Design review of a minibinder against NsrR

The starting design was a helical minibinder of 65 residues with no reliably predicted placement on its target, the HTH-type transcriptional repressor NsrR from Pseudomonadota. All structures and effects of sequence changes described here were computed, not measured.

Target sequence: MRLSVQTDYALRTLMYLAAHKGQHSITEIARQYGISKNHLMKVAQRLAAEGFVDSVRGRSGGLLLNQPADKINVGHVVRTFEELGGFVECFNAADGGCIVTPVCGLRHVLADGVEAFLRHLDGFTLADLVGDKAQFISVWE

Starting binder sequence: SSPAEELFEIVDALFEVARERRPGDEVERLRREFESVRRNGRNSPNAFLELFNIFFSLLRILISS

A model of the two together, with the target as the first chain:
Amino acid sequence: MRLSVQTDYALRTLMYLAAHKGQHSITEIARQYGISKNHLMKVAQRLAAEGFVDSVRGRSGGLLLNQPADKINVGHVVRTFEELGGFVECFNAADGGCIVTPVCGLRHVLADGVEAFLRHLDGFTLADLVGDKAQFISVWE
Amino acid sequence: SSPAEELFEIVDALFEVARERRPGDEVERLRREFESVRRNGRNSPNAFLELFNIFFSLLRILISS
């Protein structure tokens, strides 16, 4: 579960920057989401290291996207922050090392689920998440 | 069926398995969260993050011994 928290904070940070064009401080973003400034600082450092944001120092400093929101692929962000290959490999492991033996009859559904989820996310950009994306949301009734 | 509908069906299938093999309060809490995402997700920028967290929380339950 720890991995999902980092990805969650990364996506929230990116969505905030996309929705509120320009430069925003870590303090501002942490306040908006009600999350720890220390946790967000670590996520912001990784977002900068992975090439999603620029960090500007100083009194007027903050974070900003380093590319247009419609060029940031959501599936790419998730793959960057999660190591999902381990789950897929575990599902396809030979019987000697299979940790999913108790759910072995569902191995194909689980592997298909991970791949389908990532493939679905590959169809979205950051701009899609912060705009009016009725297509994704409209199936939720 | 849409890509989003496909994800929804997969998560439903995982819930049926989780309720059968790992019944408990955590699975039922996750189910309530999933229903909330289904009901309210059309207006939430976080709906996809919640679905992601639900999906991998179920996976972790199912593969843990």

The first mutant, F8E, replaced an aromatic ring in the binder's first helix with an acid. With the starting design as the baseline, the old residue had no contacts that could be assigned. Predicted binding dropped. The mutant also lacked a settled position, so contacts could not explain the loss.

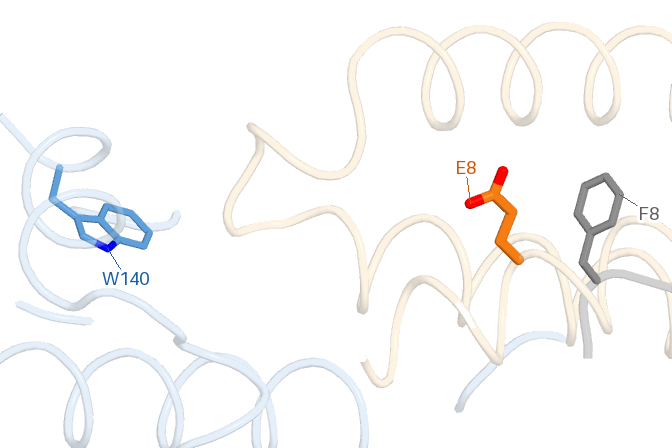
F8E beside target Trp140, with the old side chain in gray, the new one in orange and target residues in blue. The close-ups each come from a single predicted structure, whose polar contacts are dashed; some don't hold up in repeat predictions, and the text doesn't count them.

L62F enlarged a leucine in the binder's third helix, likewise without known partners. Predicted affinity stayed about level with the baseline. The new ring lay against target Leu106 and Leu110, but reaching that nonpolar patch was apparently not enough, and the edit was not kept.

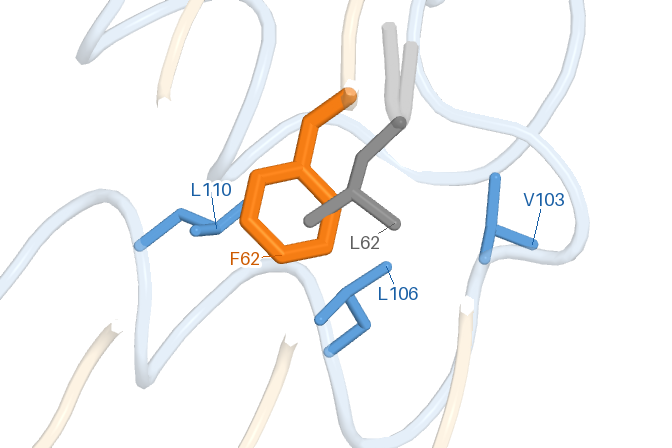
L62F with target Val103, Leu106 and Leu110.

A4I put a branched side chain in place of a small one near the binder's amino terminus. The mutant was expected to bind much like the baseline. Its placement remained uncertain, and Ala4 stayed.

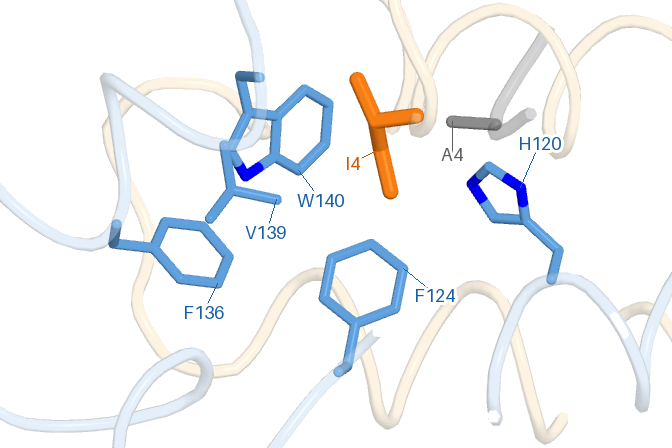
A4I with target His120, Phe124, Phe136, Val139 and Trp140.

L14Y introduced a ring and a hydroxyl in the first helix. Computed affinity was similar to the baseline's. Tyr14 rested on target Val109, Leu110 and Gly113 and hydrogen-bonded to the backbone of Val109 and Gly113. Those bonds may only have repaid the cost of taking the hydroxyl out of water. The edit was set aside.

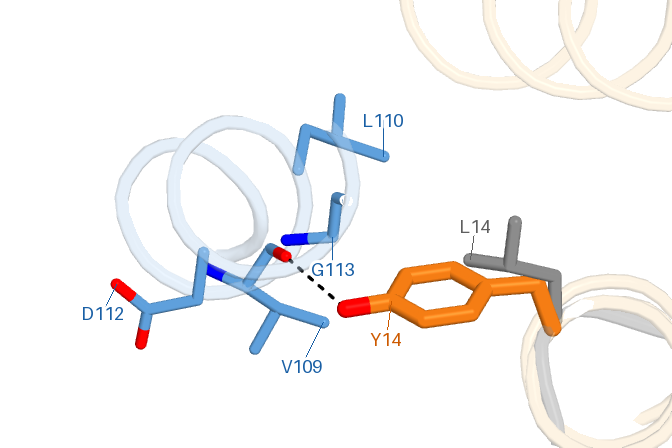
L14Y near target Val109, Leu110 and Gly113, with the old binder laid onto the new pose.

L7Y+F55I added a ring to the first helix and removed one from the third. The modelled grip was looser than before. No dependable pose emerged, and neither edit could be blamed individually.

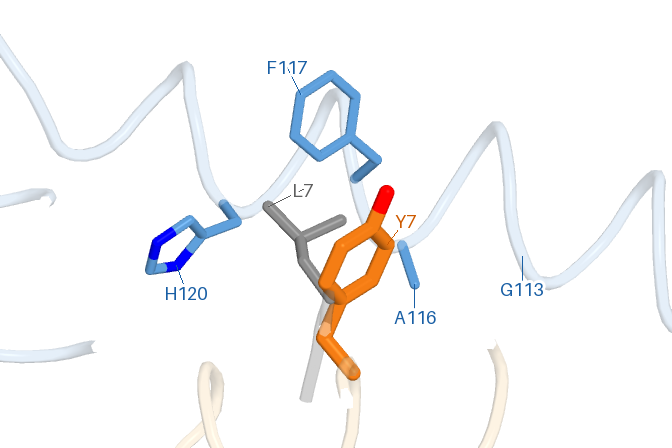
L7Y with target Gly113, Ala116, Phe117 and His120.

L14F+F48L also added a ring to the first helix and removed one from the third. The pair was predicted to stabilize the complex greatly and became the baseline. Binder Phe14 covered target Leu110, Gly113 and Val114, while binder Leu48 met target Phe124 and Leu129. A glycine leaves a shallow hollow on a helix, which plausibly suited the flat ring, and leucine may have fitted its site more easily than phenylalanine. Neither edit was tested alone.

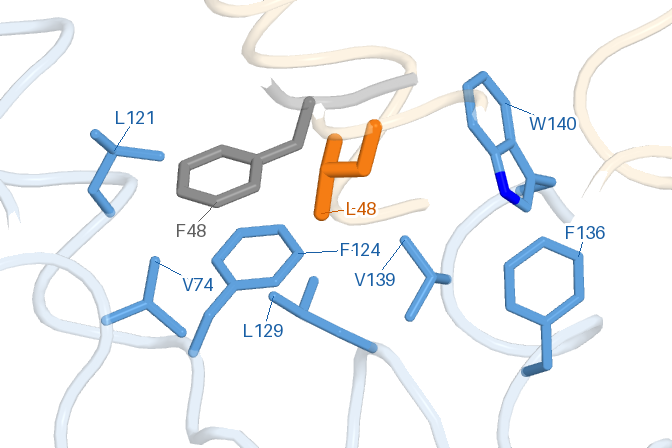
F48L with target Leu121, Phe124, Leu129, Phe136 and Trp140.

I61P changed a third-helix residue that only grazed target Met1. Binding fell in the prediction. Pro61 made no consistent contact, and the binder lost packing between its Phe14 and target Val114 and between its Arg22 and target Pro102. Proline lacks the backbone hydrogen that helps hold a helix together, so it may have disturbed the fold.

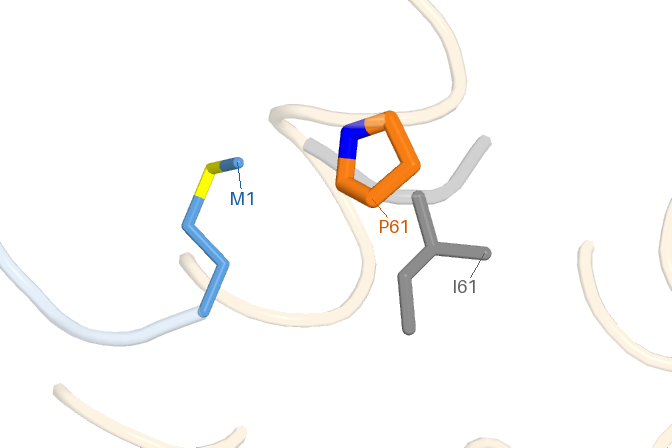
I61P beside target Met1.

L7I reshaped a first-helix leucine that touched target Phe117, His120, Leu121 and Phe124. Predicted affinity sank below the baseline, and the binder could no longer be placed with confidence. Isoleucine branches closer to the backbone and perhaps could not follow leucine into this largely aromatic site.

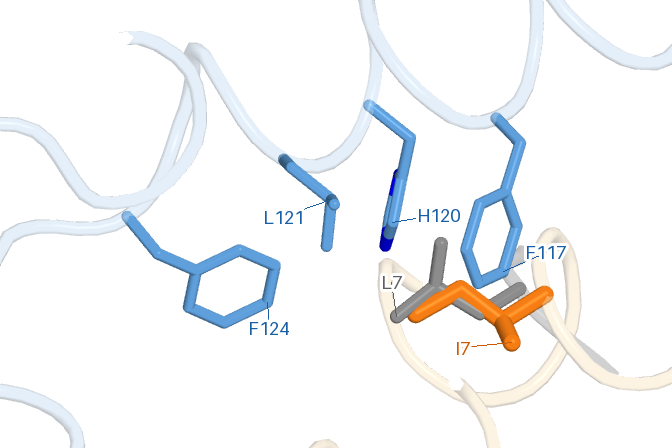
L7I with target Phe117, His120, Leu121 and Phe124.

I10D+I63D put acids in place of two binder isoleucines, Ile10 against target Ala116 and Phe117, and Ile63 against target Phe87 and Phe91. The result was modelled as a far weaker binder, without a defined pose. Burying charge against nonpolar surfaces was the likely cost, though the share of each edit was unknown.

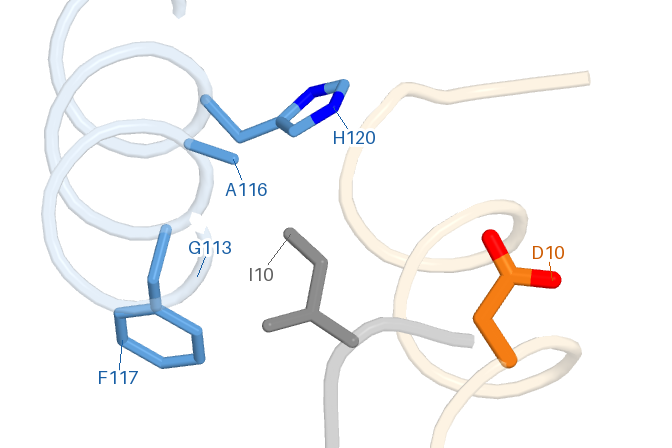
I10D near target Ala116 and Phe117, with the mutant laid onto the earlier design's pose.

F14Y added a hydroxyl to the ring lying on target Leu110, Gly113 and Val114. Computed affinity was far lower than the baseline's, and the placement became uncertain. The close approach to the target helix probably left little room for a polar group, consistent with tyrosine's earlier failure to improve on leucine here.

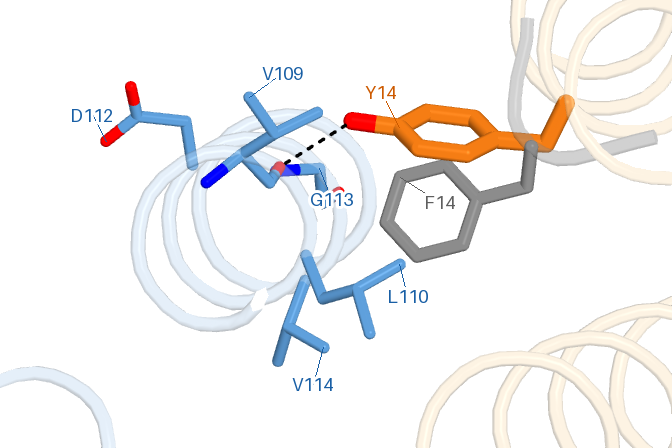
F14Y with target Val109, Leu110, Gly113 and Val114.

F52I shrank a third-helix residue that contacted target Leu11, Val74, Phe117 and Leu121. The predicted grip was much tighter, and this mutant became the baseline. Ile52 kept target Phe117 and Leu121 and exchanged the other partners for Leu3 and Val78. Binder Leu48 gained target Leu121 and binder Leu59 gained target Leu110, although some contacts lapsed, including the hydrogen bond from binder Glu6 to target His120. The smaller side chain may have let the third helix seat better.

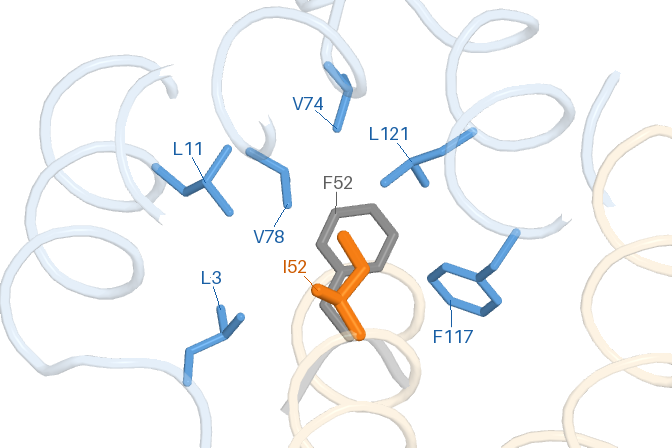
F52I with target Leu3, Leu11, Val74, Val78, Phe117 and Leu121.

I52M+L62F altered that same isoleucine together with binder Leu62, which now touched target Leu110. The combination was predicted to destabilize the complex. Met52 regained target Leu11 and Val74 but lost Val78, and Phe62 moved to target Val100. Methionine thus resembled the earlier phenylalanine in its contacts, hinting that a compact side chain suited the pocket, but the second edit could also have been responsible.

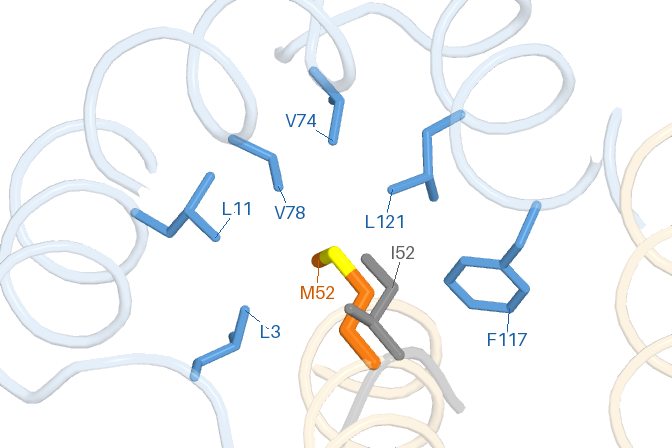
I52M with target Leu3, Leu11, Val74, Val78, Phe117 and Leu121.

F55L removed a third-helix ring that spanned target Val114 and Phe117. Predicted binding dropped sharply. Leu55 retained only target Phe117, and binder Pro3 and Ala4 lost their hold on target Val139. New contacts elsewhere did not compensate, suggesting that the ring's breadth was needed to fill this part of the interface.

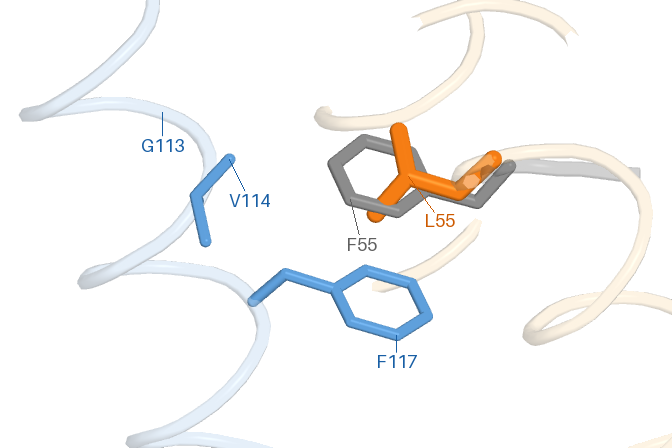
F55L with target Gly113, Val114 and Phe117.

L49E placed an acid where the binder's leucine leaned on target Leu11 and Arg12. Expected affinity fell below the baseline. Glu49 formed a salt bridge with target Arg12 but also sat near target Asp8. Repulsion from that acid, with the cost of partly burying a charge, probably outweighed the bridge.

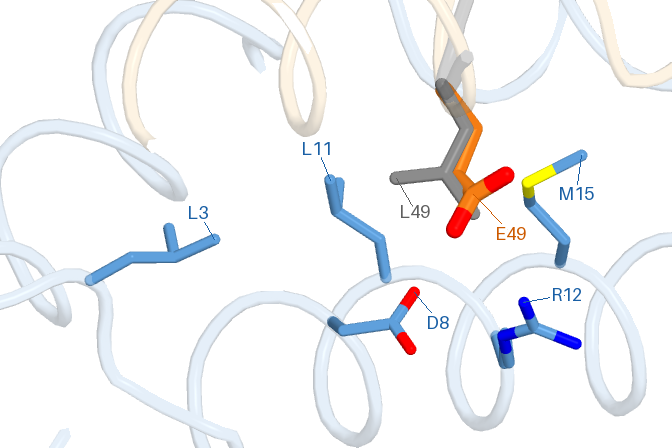
L49E with target Asp8, Leu11, Arg12 and Met15.

E5D shortened a first-helix acid that just brushed target Trp140. The mutant came out as a weaker binder in the prediction. Asp5 made only marginal contact with target Glu141, and the salt bridge from binder Arg42 to that residue disappeared. The direct contacts explained little, though aspartate's lower helix propensity may have mattered.

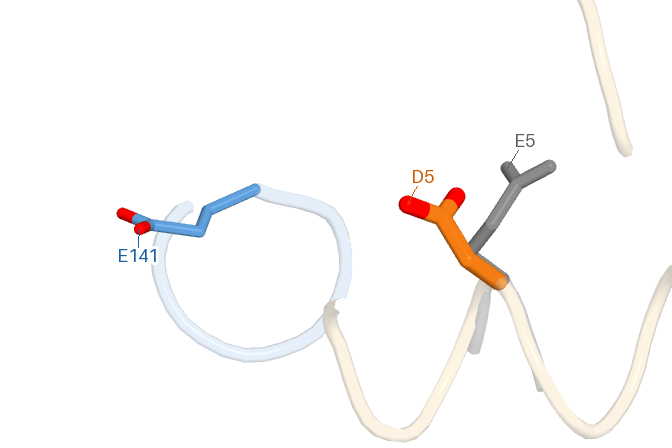
E5D beside target Glu141.

R42Y replaced the binder loop arginine that lay against target Glu141 and paired with its charge. Computed affinity was higher, and the edit joined the baseline. Tyr42 made a backbone hydrogen bond to target Trp140. The binder's amino-terminal contacts shifted too: Pro3 left target Phe124 and Val139 for Trp140, and binder Ala4 bonded to that tryptophan backbone to backbone. Binder Glu6 recovered its bond to target His120. The gain may have come from this rearrangement more than from the new ring itself.

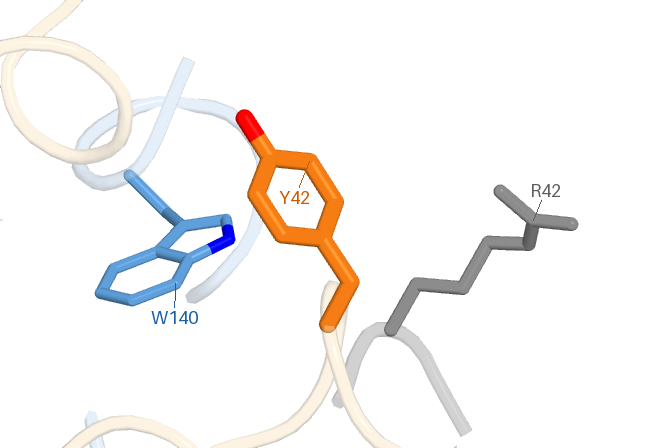
R42Y beside target Trp140, with the old binder laid onto the new pose.

F14Y+L49Q made two binder residues more polar, Phe14 on target Leu110, Gly113 and Val114, and Leu49 on target Leu11, Arg12 and Met15. The complex was predicted to be far less stable. Tyr14 hydrogen-bonded to the backbone of target Leu110 and Val114, and Gln49 to target Asp8, but the backbone bonds to target Trp140 were lost. F14Y had been very costly alone and could account for the result, leaving the effect of glutamine unresolved.

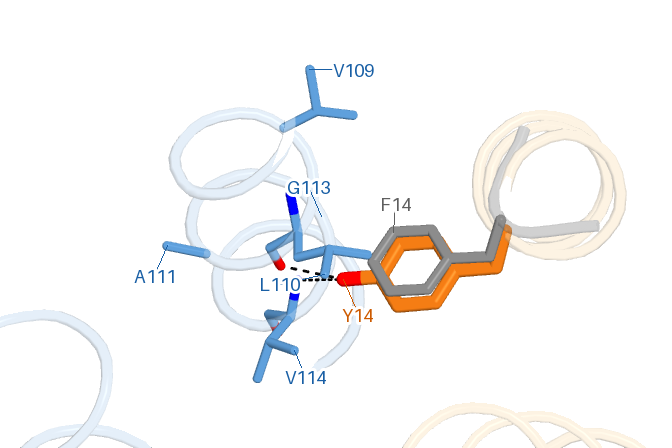
F14Y with target Val109, Leu110, Ala111, Gly113 and Val114.

The best design overall carried L14F+R42Y+F48L+F52I. It had a confidently modelled interface and was predicted to bind far better than the start.

Final binder sequence: SSPAEELFEIVDAFFEVARERRPGDEVERLRREFESVRRNGYNSPNALLELINIFFSLLRILISS

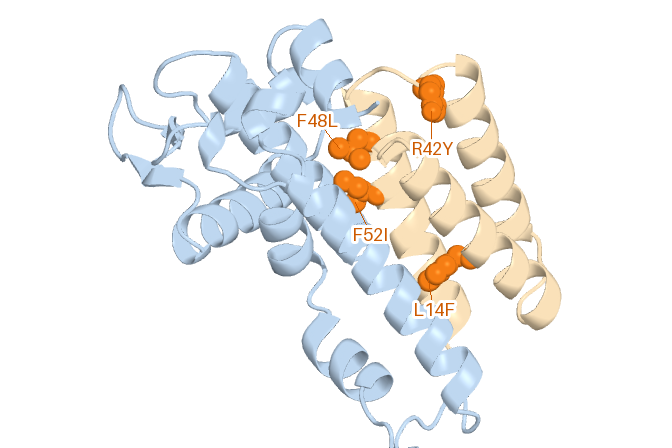
The final complex, with the target in pale blue, the binder in pale orange and side chains that differ from the start as orange spheres.

The predictions favored a mostly nonpolar face, formed by the binder's first and third helices, around target Phe117. On the first helix, they favored leucine at position 7, a hydrophobic residue at 10 and phenylalanine at 14 over target Gly113. On the third, they favored leucines at 48 and 49, compact isoleucine at 52, a full aromatic ring at 55 and a hydrophobic residue at 63 against target Phe87 and Phe91. The evidence for positions 10, 48 and 63 came only from paired edits. Target Trp140 offered a further anchor, held by the binder's amino-terminal residues, the start of its third helix and the loop carrying Tyr42.

The predictions disfavored acids on the nonpolar face, a hydroxyl on the ring at binder position 14, and helix-weakening residues even at the fringe, as at positions 5 and 61. At the core of this site, they rewarded well-fitted hydrophobic side chains over added hydrogen bonds or salt bridges.